# Tuning a nanobody against an AraC-type DNA-binding domain protein

The target was an AraC-type DNA-binding domain-containing protein from Eubacteriales.

Target sequence: MMMYDDFIRRVHKHRTNPNLSMQIQKCVDYIEMNLDKKIVAEDLAALVGYTEYYLTHKFKEETGLSVTNYVKFAKVERAKVLLKSTPFSVREISEQLGFSTRNYFSAVFQQVTGKTPMEFRET

Starting nanobody, numbered sequentially rather than by an antibody scheme: QVKLQESGGGLVQPGESLTLSCAVSVRIDGFYFVGWYRQAPGKQREMVASISRNGNLYYLDSVKGRFTVSRDNTKNTVKLQMNSLKPEDTAIYYCNALQLRLFSPEFYWGQGTQVTVSS

A model of the two together, with the target as the first chain:
Amino acid sequence: MMMYDDFIRRVHKHRTNPNLSMQIQKCVDYIEMNLDKKIVAEDLAALVGYTEYYLTHKFKEETGLSVTNYVKFAKVERAKVLLKSTPFSVREISEQLGFSTRNYFSAVFQQVTGKTPMEFRET
Amino acid sequence: QVKLQESGGGLVQPGESLTLSCAVSVRIDGFYFVGWYRQAPGKQREMVASISRNGNLYYLDSVKGRFTVSRDNTKNTVKLQMNSLKPEDTAIYYCNALQLRLFSPEFYWGQGTQVTVSS
Repeated sequence: MMMYDDFIRRVHKHRTNPNLSMQIQKCVDYIEMNLDKKIVAEDLAALVGYTEYYLTHKFKEETGLSVTNYVKFAKVERAKVLLKSTPFSVREISEQLGFSTRNYFSAVFQQVTGKTPMEFRET
Repeated sequence: QVKLQESGGGLVQPGESLTLSCAVSVRIDGFYFVGWYRQAPGKQREMVASISRNGNLYYLDSVKGRFTVSRDNTKNTVKLQMNSLKPEDTAIYYCNALQLRLFSPEFYWGQGTQVTVSS
């Protein structure tokens, strides 16, 4: 299982001293700017002029994560910020982050962080 | 440097209306949300209204139906239309914007404008 801790380390590394190719950095920037939407590898491939197959290979090679897992973990990190910094309900946060349901959002959040969104807000 | 400047505050009687305006020194369409907070004496600062980059709206329950937040991305302004004002709306109102990075939220605040609704 790609570990959330490894995601955090890689994201911090890329923010301060990135080793990403120009194309993959563009994908990461796009993901960070568009976490309110559903993001799939096809969108990223089109963004940088790669085939989907080449994009998914290159993305994992350089970031250590599949596009799907990278987006999932990034959405959870944004959820943490929104939970601590705004009065938005868990339902509103799930919708803003493009999750299909509140229950799915809560399950993903708990799987990744070990806490429900409401429990996390109270810490 | 990001600067937010509020205007439009003042003293009004109950039932009257005010429009608050906030001029932002940078393009506002890049912020995660823009909006308004208020703080009354002895109370904690609270979000009154916000509008996200995607147009999603938030309103504090006590102002729903009376207040309207809007933005003009061309003029880089944020407005709060406040109708049917009540003495409990008396507070300093702050324009606010959130720039959201993955791990680095940055909140920007105006200096505040006083709204006083006489009793």

Every structure and effect described here was computed, not measured.

## CDR3 and the target helix bearing R78

Applied to the starting design, G30I/L100I favored predicted binding, and this mutant became the incumbent, the best design so far. Binder position 30 in CDR1 made no steady contact as either residue. In CDR3, I100 lay against target R78 and V81, as leucine had. Its branched side chain may have adjusted the loop, since neighboring contacts shifted, but neither mutation was tested alone.

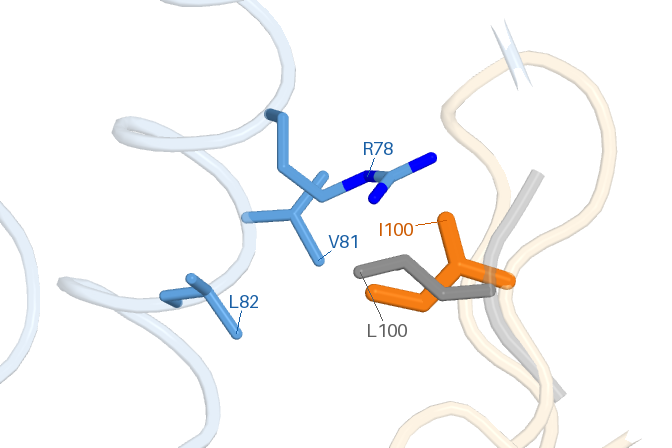
L100I beside target R78, V81 and L82, with the old side chain gray, the new one orange and target residues blue. The close-ups each come from a single predicted structure, whose polar contacts are dashed; a bond that most other predictions lack is treated as absent in the text.

Carrying I100V/F107G, the binder formed a far weaker predicted interaction than the incumbent, with no reliable placement on the target. Valine shortened the side chain facing target R78 and V81, while glycine removed the ring resting on target S85. Either loss could have been responsible.

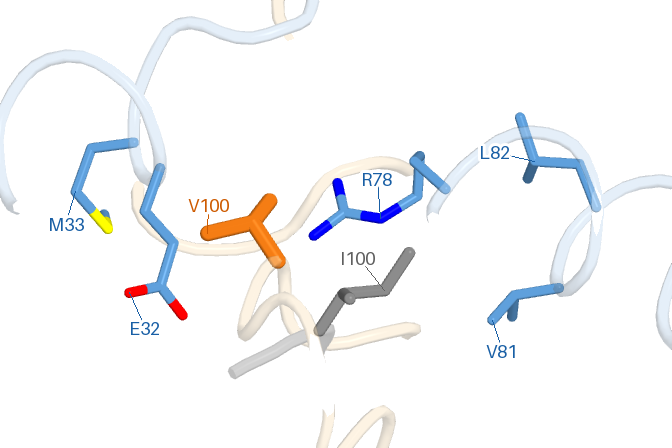
I100V near target R78, V81 and L82.

## CDR2 at the target's F88 loop, and CDR3 along the helices

Y58L/S104T seemed to leave predicted affinity far lower. Binder Y58 in CDR2 had covered target P87 and F88, and binder S104 had hydrogen-bonded to target R15. Aromatic rings stack well against proline and phenylalanine, so leucine may have been a poor substitute, but no dependable structure emerged to separate the two effects.

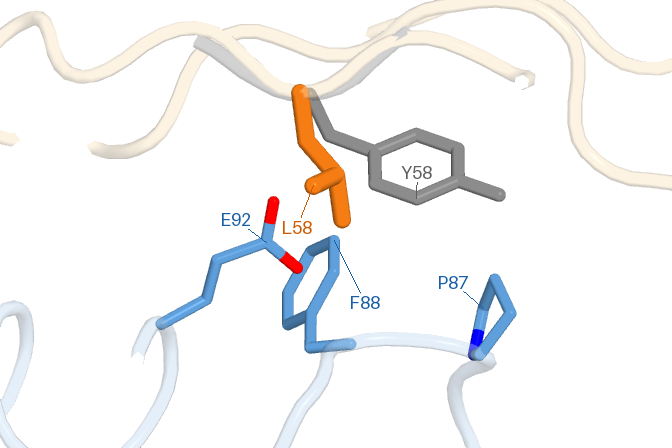
Y58L laid onto the incumbent's pose, beside target P87, F88 and E92.

The I100D change was roughly neutral for predicted binding and was not kept. Aspartate gave up the contact with target V81 but formed a salt bridge and a backbone hydrogen bond with target R78. Those polar gains plausibly offset the lost hydrophobic packing.

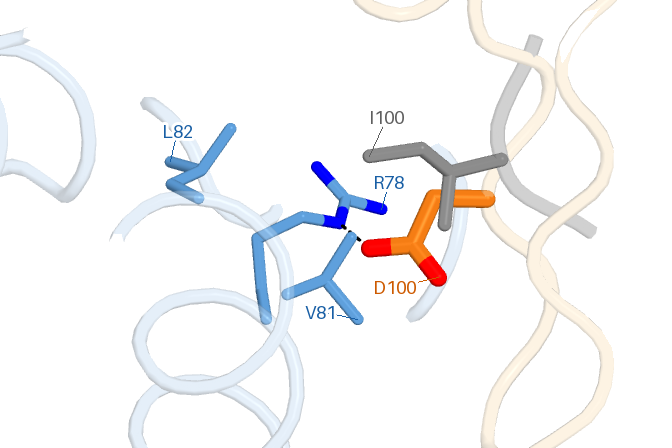
I100D beside target R78, V81 and L82.

Next came Y58L/L102Y, and predicted affinity worsened sharply. Besides removing the ring at binder position 58 again, it enlarged L102, which had nestled against target R15 and E32, with a backbone hydrogen bond to E32. The complex was too uncertain to assign blame.

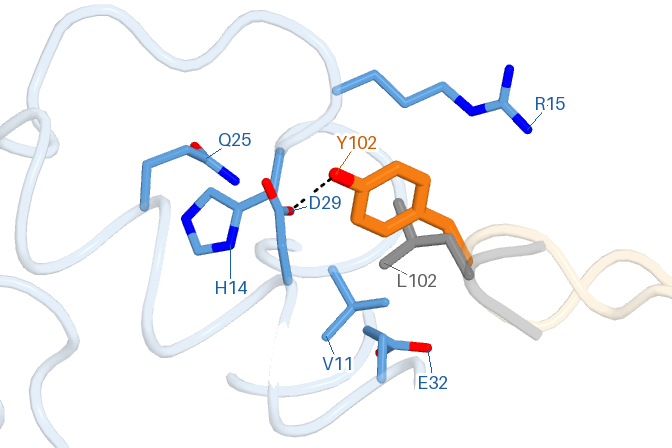
L102Y near target R15, D29 and E32.

On its own, Y58H appeared to hurt predicted binding. No trustworthy pose remained, but the single mutation showed that this position mattered. Histidine's smaller, more polar ring probably covered target P87 and F88 less well than tyrosine's.

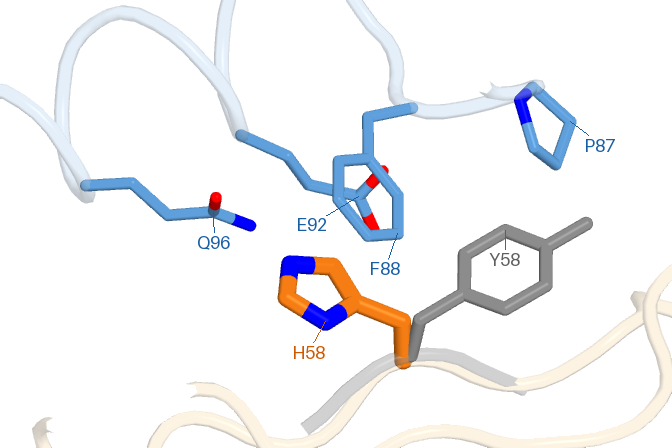
Y58H laid onto the incumbent's pose, near target P87, F88, E92 and Q96.

Applied to the incumbent, S50E/F103W strongly disfavored predicted binding. Binder S50 had only grazed target F88, whereas F103 had sat among target F7, V11, A74 and E77. A charge beside a hydrophobic patch or an oversized ring could each have been costly, though the mutant gave no reliable contacts to check.

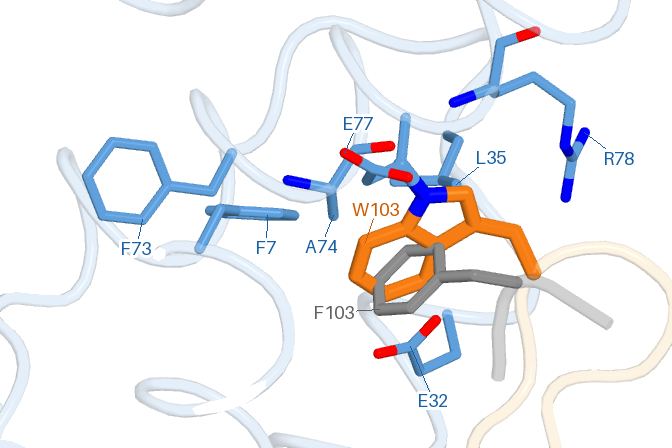
F103W among target F7, A74, E77 and R78.

With P105I, the binder's predicted interaction was far weaker than the incumbent's, and its position became uncertain. Proline had rested on target V81. Isoleucine is also hydrophobic, so the likelier loss was proline's restraint on the CDR3 backbone.

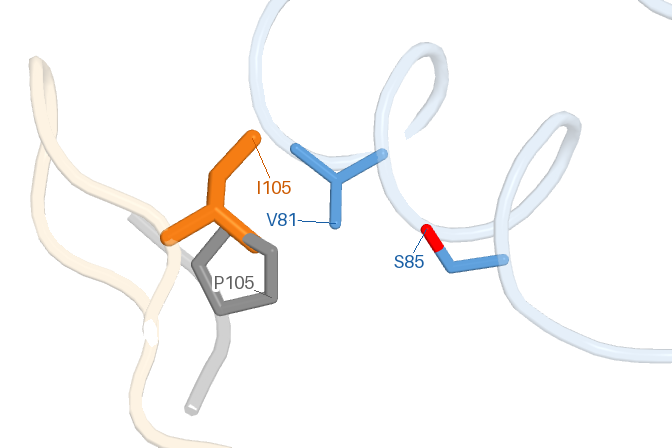
P105I beside target V81 and S85.

It seemed that S50G/Y58M left expected affinity much lower, with no convincing docked arrangement. Both binder positions had faced target F88. Flexible methionine lacks tyrosine's flat surface, which fitted the earlier losses at position 58, although glycine may also have loosened CDR2.

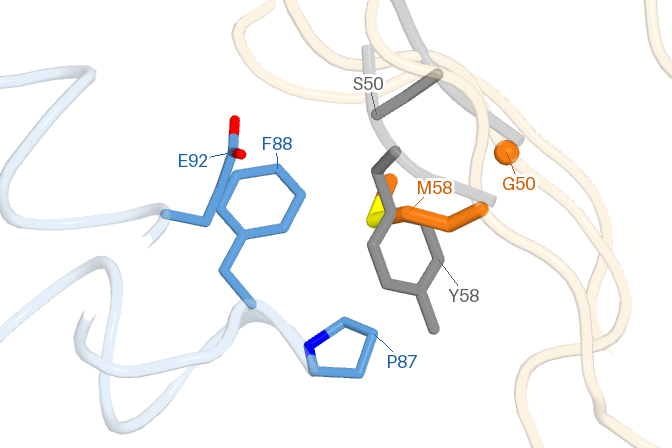
S50G/Y58M near target P87, F88 and E92.

The S50I/P105R change hurt modelled binding. Binder I50 now pressed against target F88, and R105 kept the contact with target V81 while hydrogen-bonding to S85. However, binder F33 and M47 both lost touch with target F88. The new contacts may not have repaid the displaced packing or the missing proline.

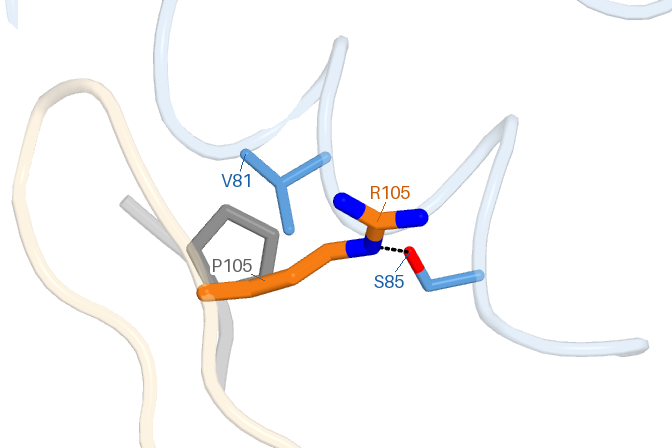
P105R beside target V81 and S85.

## The binder loops around target Q96 and E32

With S52I/R101Y, predicted affinity improved greatly, and this mutant became the incumbent. Binder S52 had made no steady contact, whereas isoleucine reached target F88 and Q96. Binder R101 had brushed target E32, and tyrosine only skimmed H14, R15 and E32. Elsewhere, binder R53 gained target M33 and L102 gained target H14, while a few contacts lapsed, including binder S104's hydrogen bond to target R15. Extra hydrophobic cover for F88 was an attractive explanation, but neither mutation was isolated.

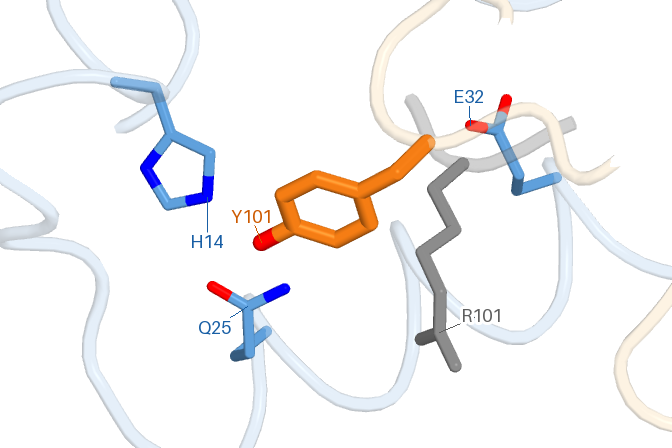
R101Y near target H14, Q25 and E32.

S50N/Y58R looked very damaging to predicted binding. Binder position 50 still only grazed target F88. R58 kept target F88 and formed a salt bridge with E92 but left P87, and binder I52 lost target Q96. An exposed charge pair was apparently no replacement for tyrosine's packing, though N50 may have contributed.

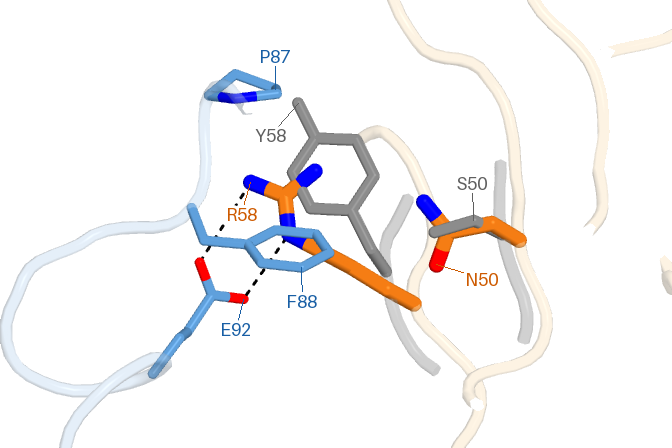
S50N/Y58R beside target P87, F88 and E92.

Introduced into the incumbent, Y32R strongly disfavored predicted binding and left no credible pose. This CDR1 tyrosine had leaned on target R78 and L82 and hydrogen-bonded to Q96. Arginine probably sacrificed that fit while bringing a positive charge near target R78.

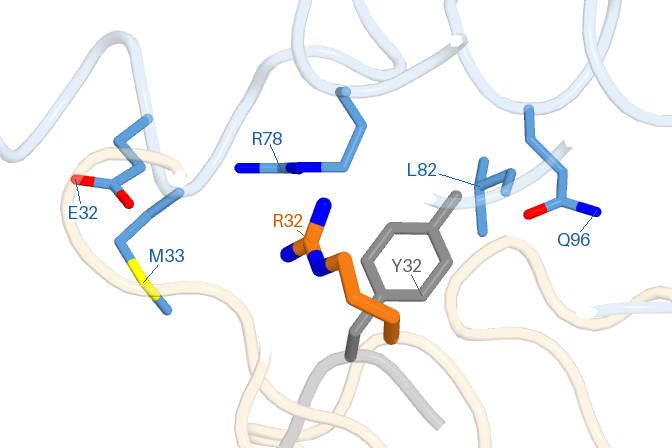
Y32R near target R78, L82 and Q96.

## The CDR3 tip against target R15, D29 and E32

Carrying F103G, the binder formed a stronger predicted interaction and became the incumbent. Phenylalanine had contacted target F7, V11, A74 and E77, while glycine only lightly met R15, E77 and V81. The gains lay elsewhere: binder Y101 now hydrogen-bonded to target Q25 and D29, and binder Y32 packed against target Q96. Removing the ring, or freeing the backbone, may have let the loop settle better.

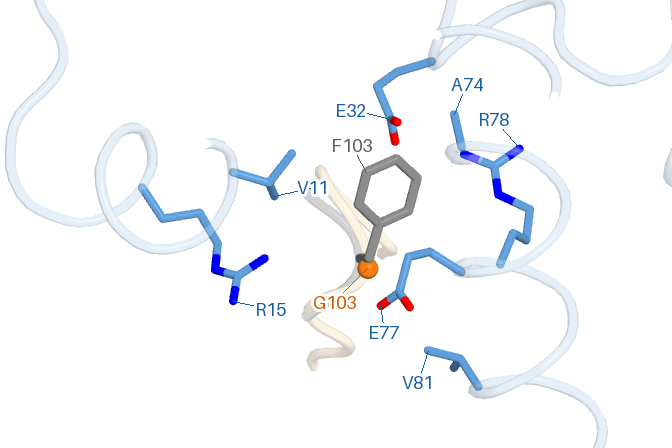
F103G near target V11, R15, A74, E77 and V81.

F31N/L102Y appeared to leave computed affinity far lower. Binder position 31 had no steady contact before or after. L102 had fitted against target H14, R15 and E32, with backbone hydrogen bonds to the last two, whereas tyrosine merely brushed D29 and E32. Binder Y101 also lost its contacts with target Q25 and E32, suggesting a displaced loop tip.

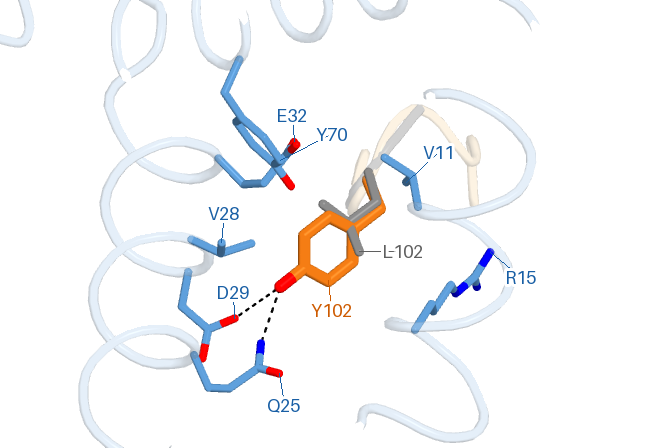
L102Y near target R15, Q25, D29 and E32.

The L102Y change alone badly hurt predicted binding, so F31N was not needed for a large loss. Here tyrosine lay against target V11, R15, D29 and E32 and hydrogen-bonded to D29. Yet binder Y101 lost its hydrogen bonds to target Q25 and D29 and its packing against E32. The larger residue seemed to gain contacts at its neighbor's expense.

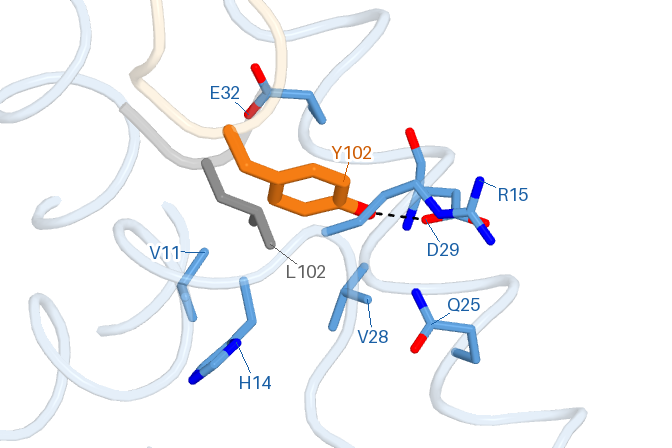
L102Y among target V11, R15, Q25, D29 and E32.

Then came N56R/L102Y, and predicted affinity fell steeply. Binder N56 had scarcely reached target Q96, while arginine contacted it and formed a salt bridge with target E95. Binder Y102 now lay against target H12, V28 and E32 and bonded to D29, and binder Y101 lost the same contacts again. Whatever R56 offered, it did not rescue L102Y.

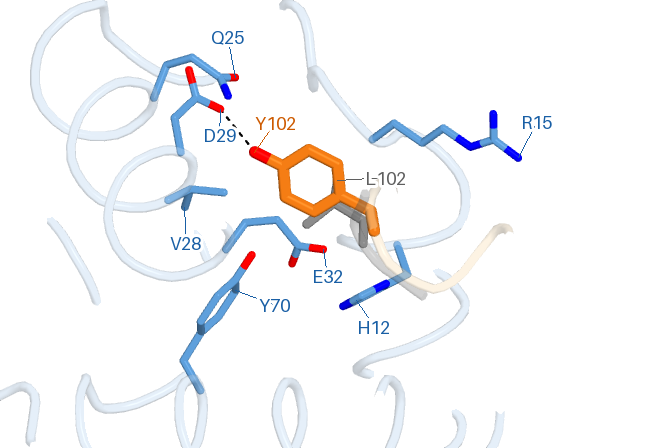
L102Y near target H12, V28, D29 and E32.

## The whole interface

The best design carried G30I/S52I/L100I/R101Y/F103G. It was predicted to bind far better than the start, with a confidently modelled interface.

Final sequence: QVKLQESGGGLVQPGESLTLSCAVSVRIDIFYFVGWYRQAPGKQREMVASIIRNGNLYYLDSVKGRFTVSRDNTKNTVKLQMNSLKPEDTAIYYCNALQIYLGSPEFYWGQGTQVTVSS

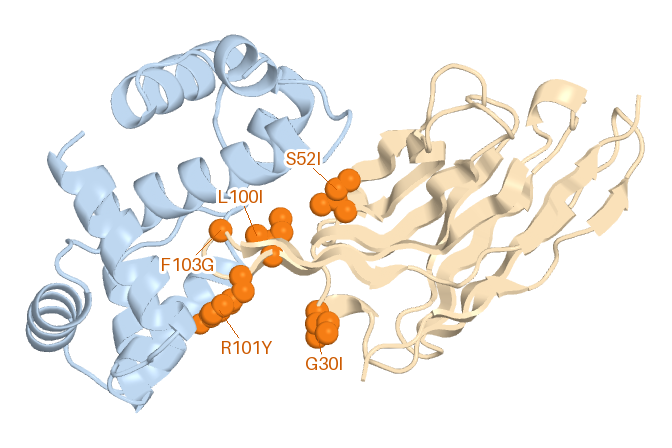
The final complex, with the target pale blue, the binder pale orange and side chains that differ from the start as orange spheres.

The predictions favored hydrophobic cover over the target's T86, P87 and F88 loop, supplied by binder F33, M47, I52 and Y58. Every mutant that replaced Y58 fared worse. They also favored tyrosine at binder position 32, combining packing against target R78 and L82 with a hydrogen bond to Q96.

In CDR3, the preferred arrangement had Y101 bonding to target Q25 and D29, leucine at 102 against target H14, R15 and E32, glycine at 103, and proline at 105 on target V81. Binder position 100 accepted either isoleucine or aspartate beside target R78.

The predictions argued against arginine at binder position 32, tyrosine at 102, and replacing Y58 or P105. Substitutions at binder S50, S104 and F107 appeared only in unsuccessful pairs, so their own costs remained unresolved. New salt bridges and hydrogen bonds tended not to help when they came with the loss of packing on the target's F88 loop or of the bonds made by binder Y101.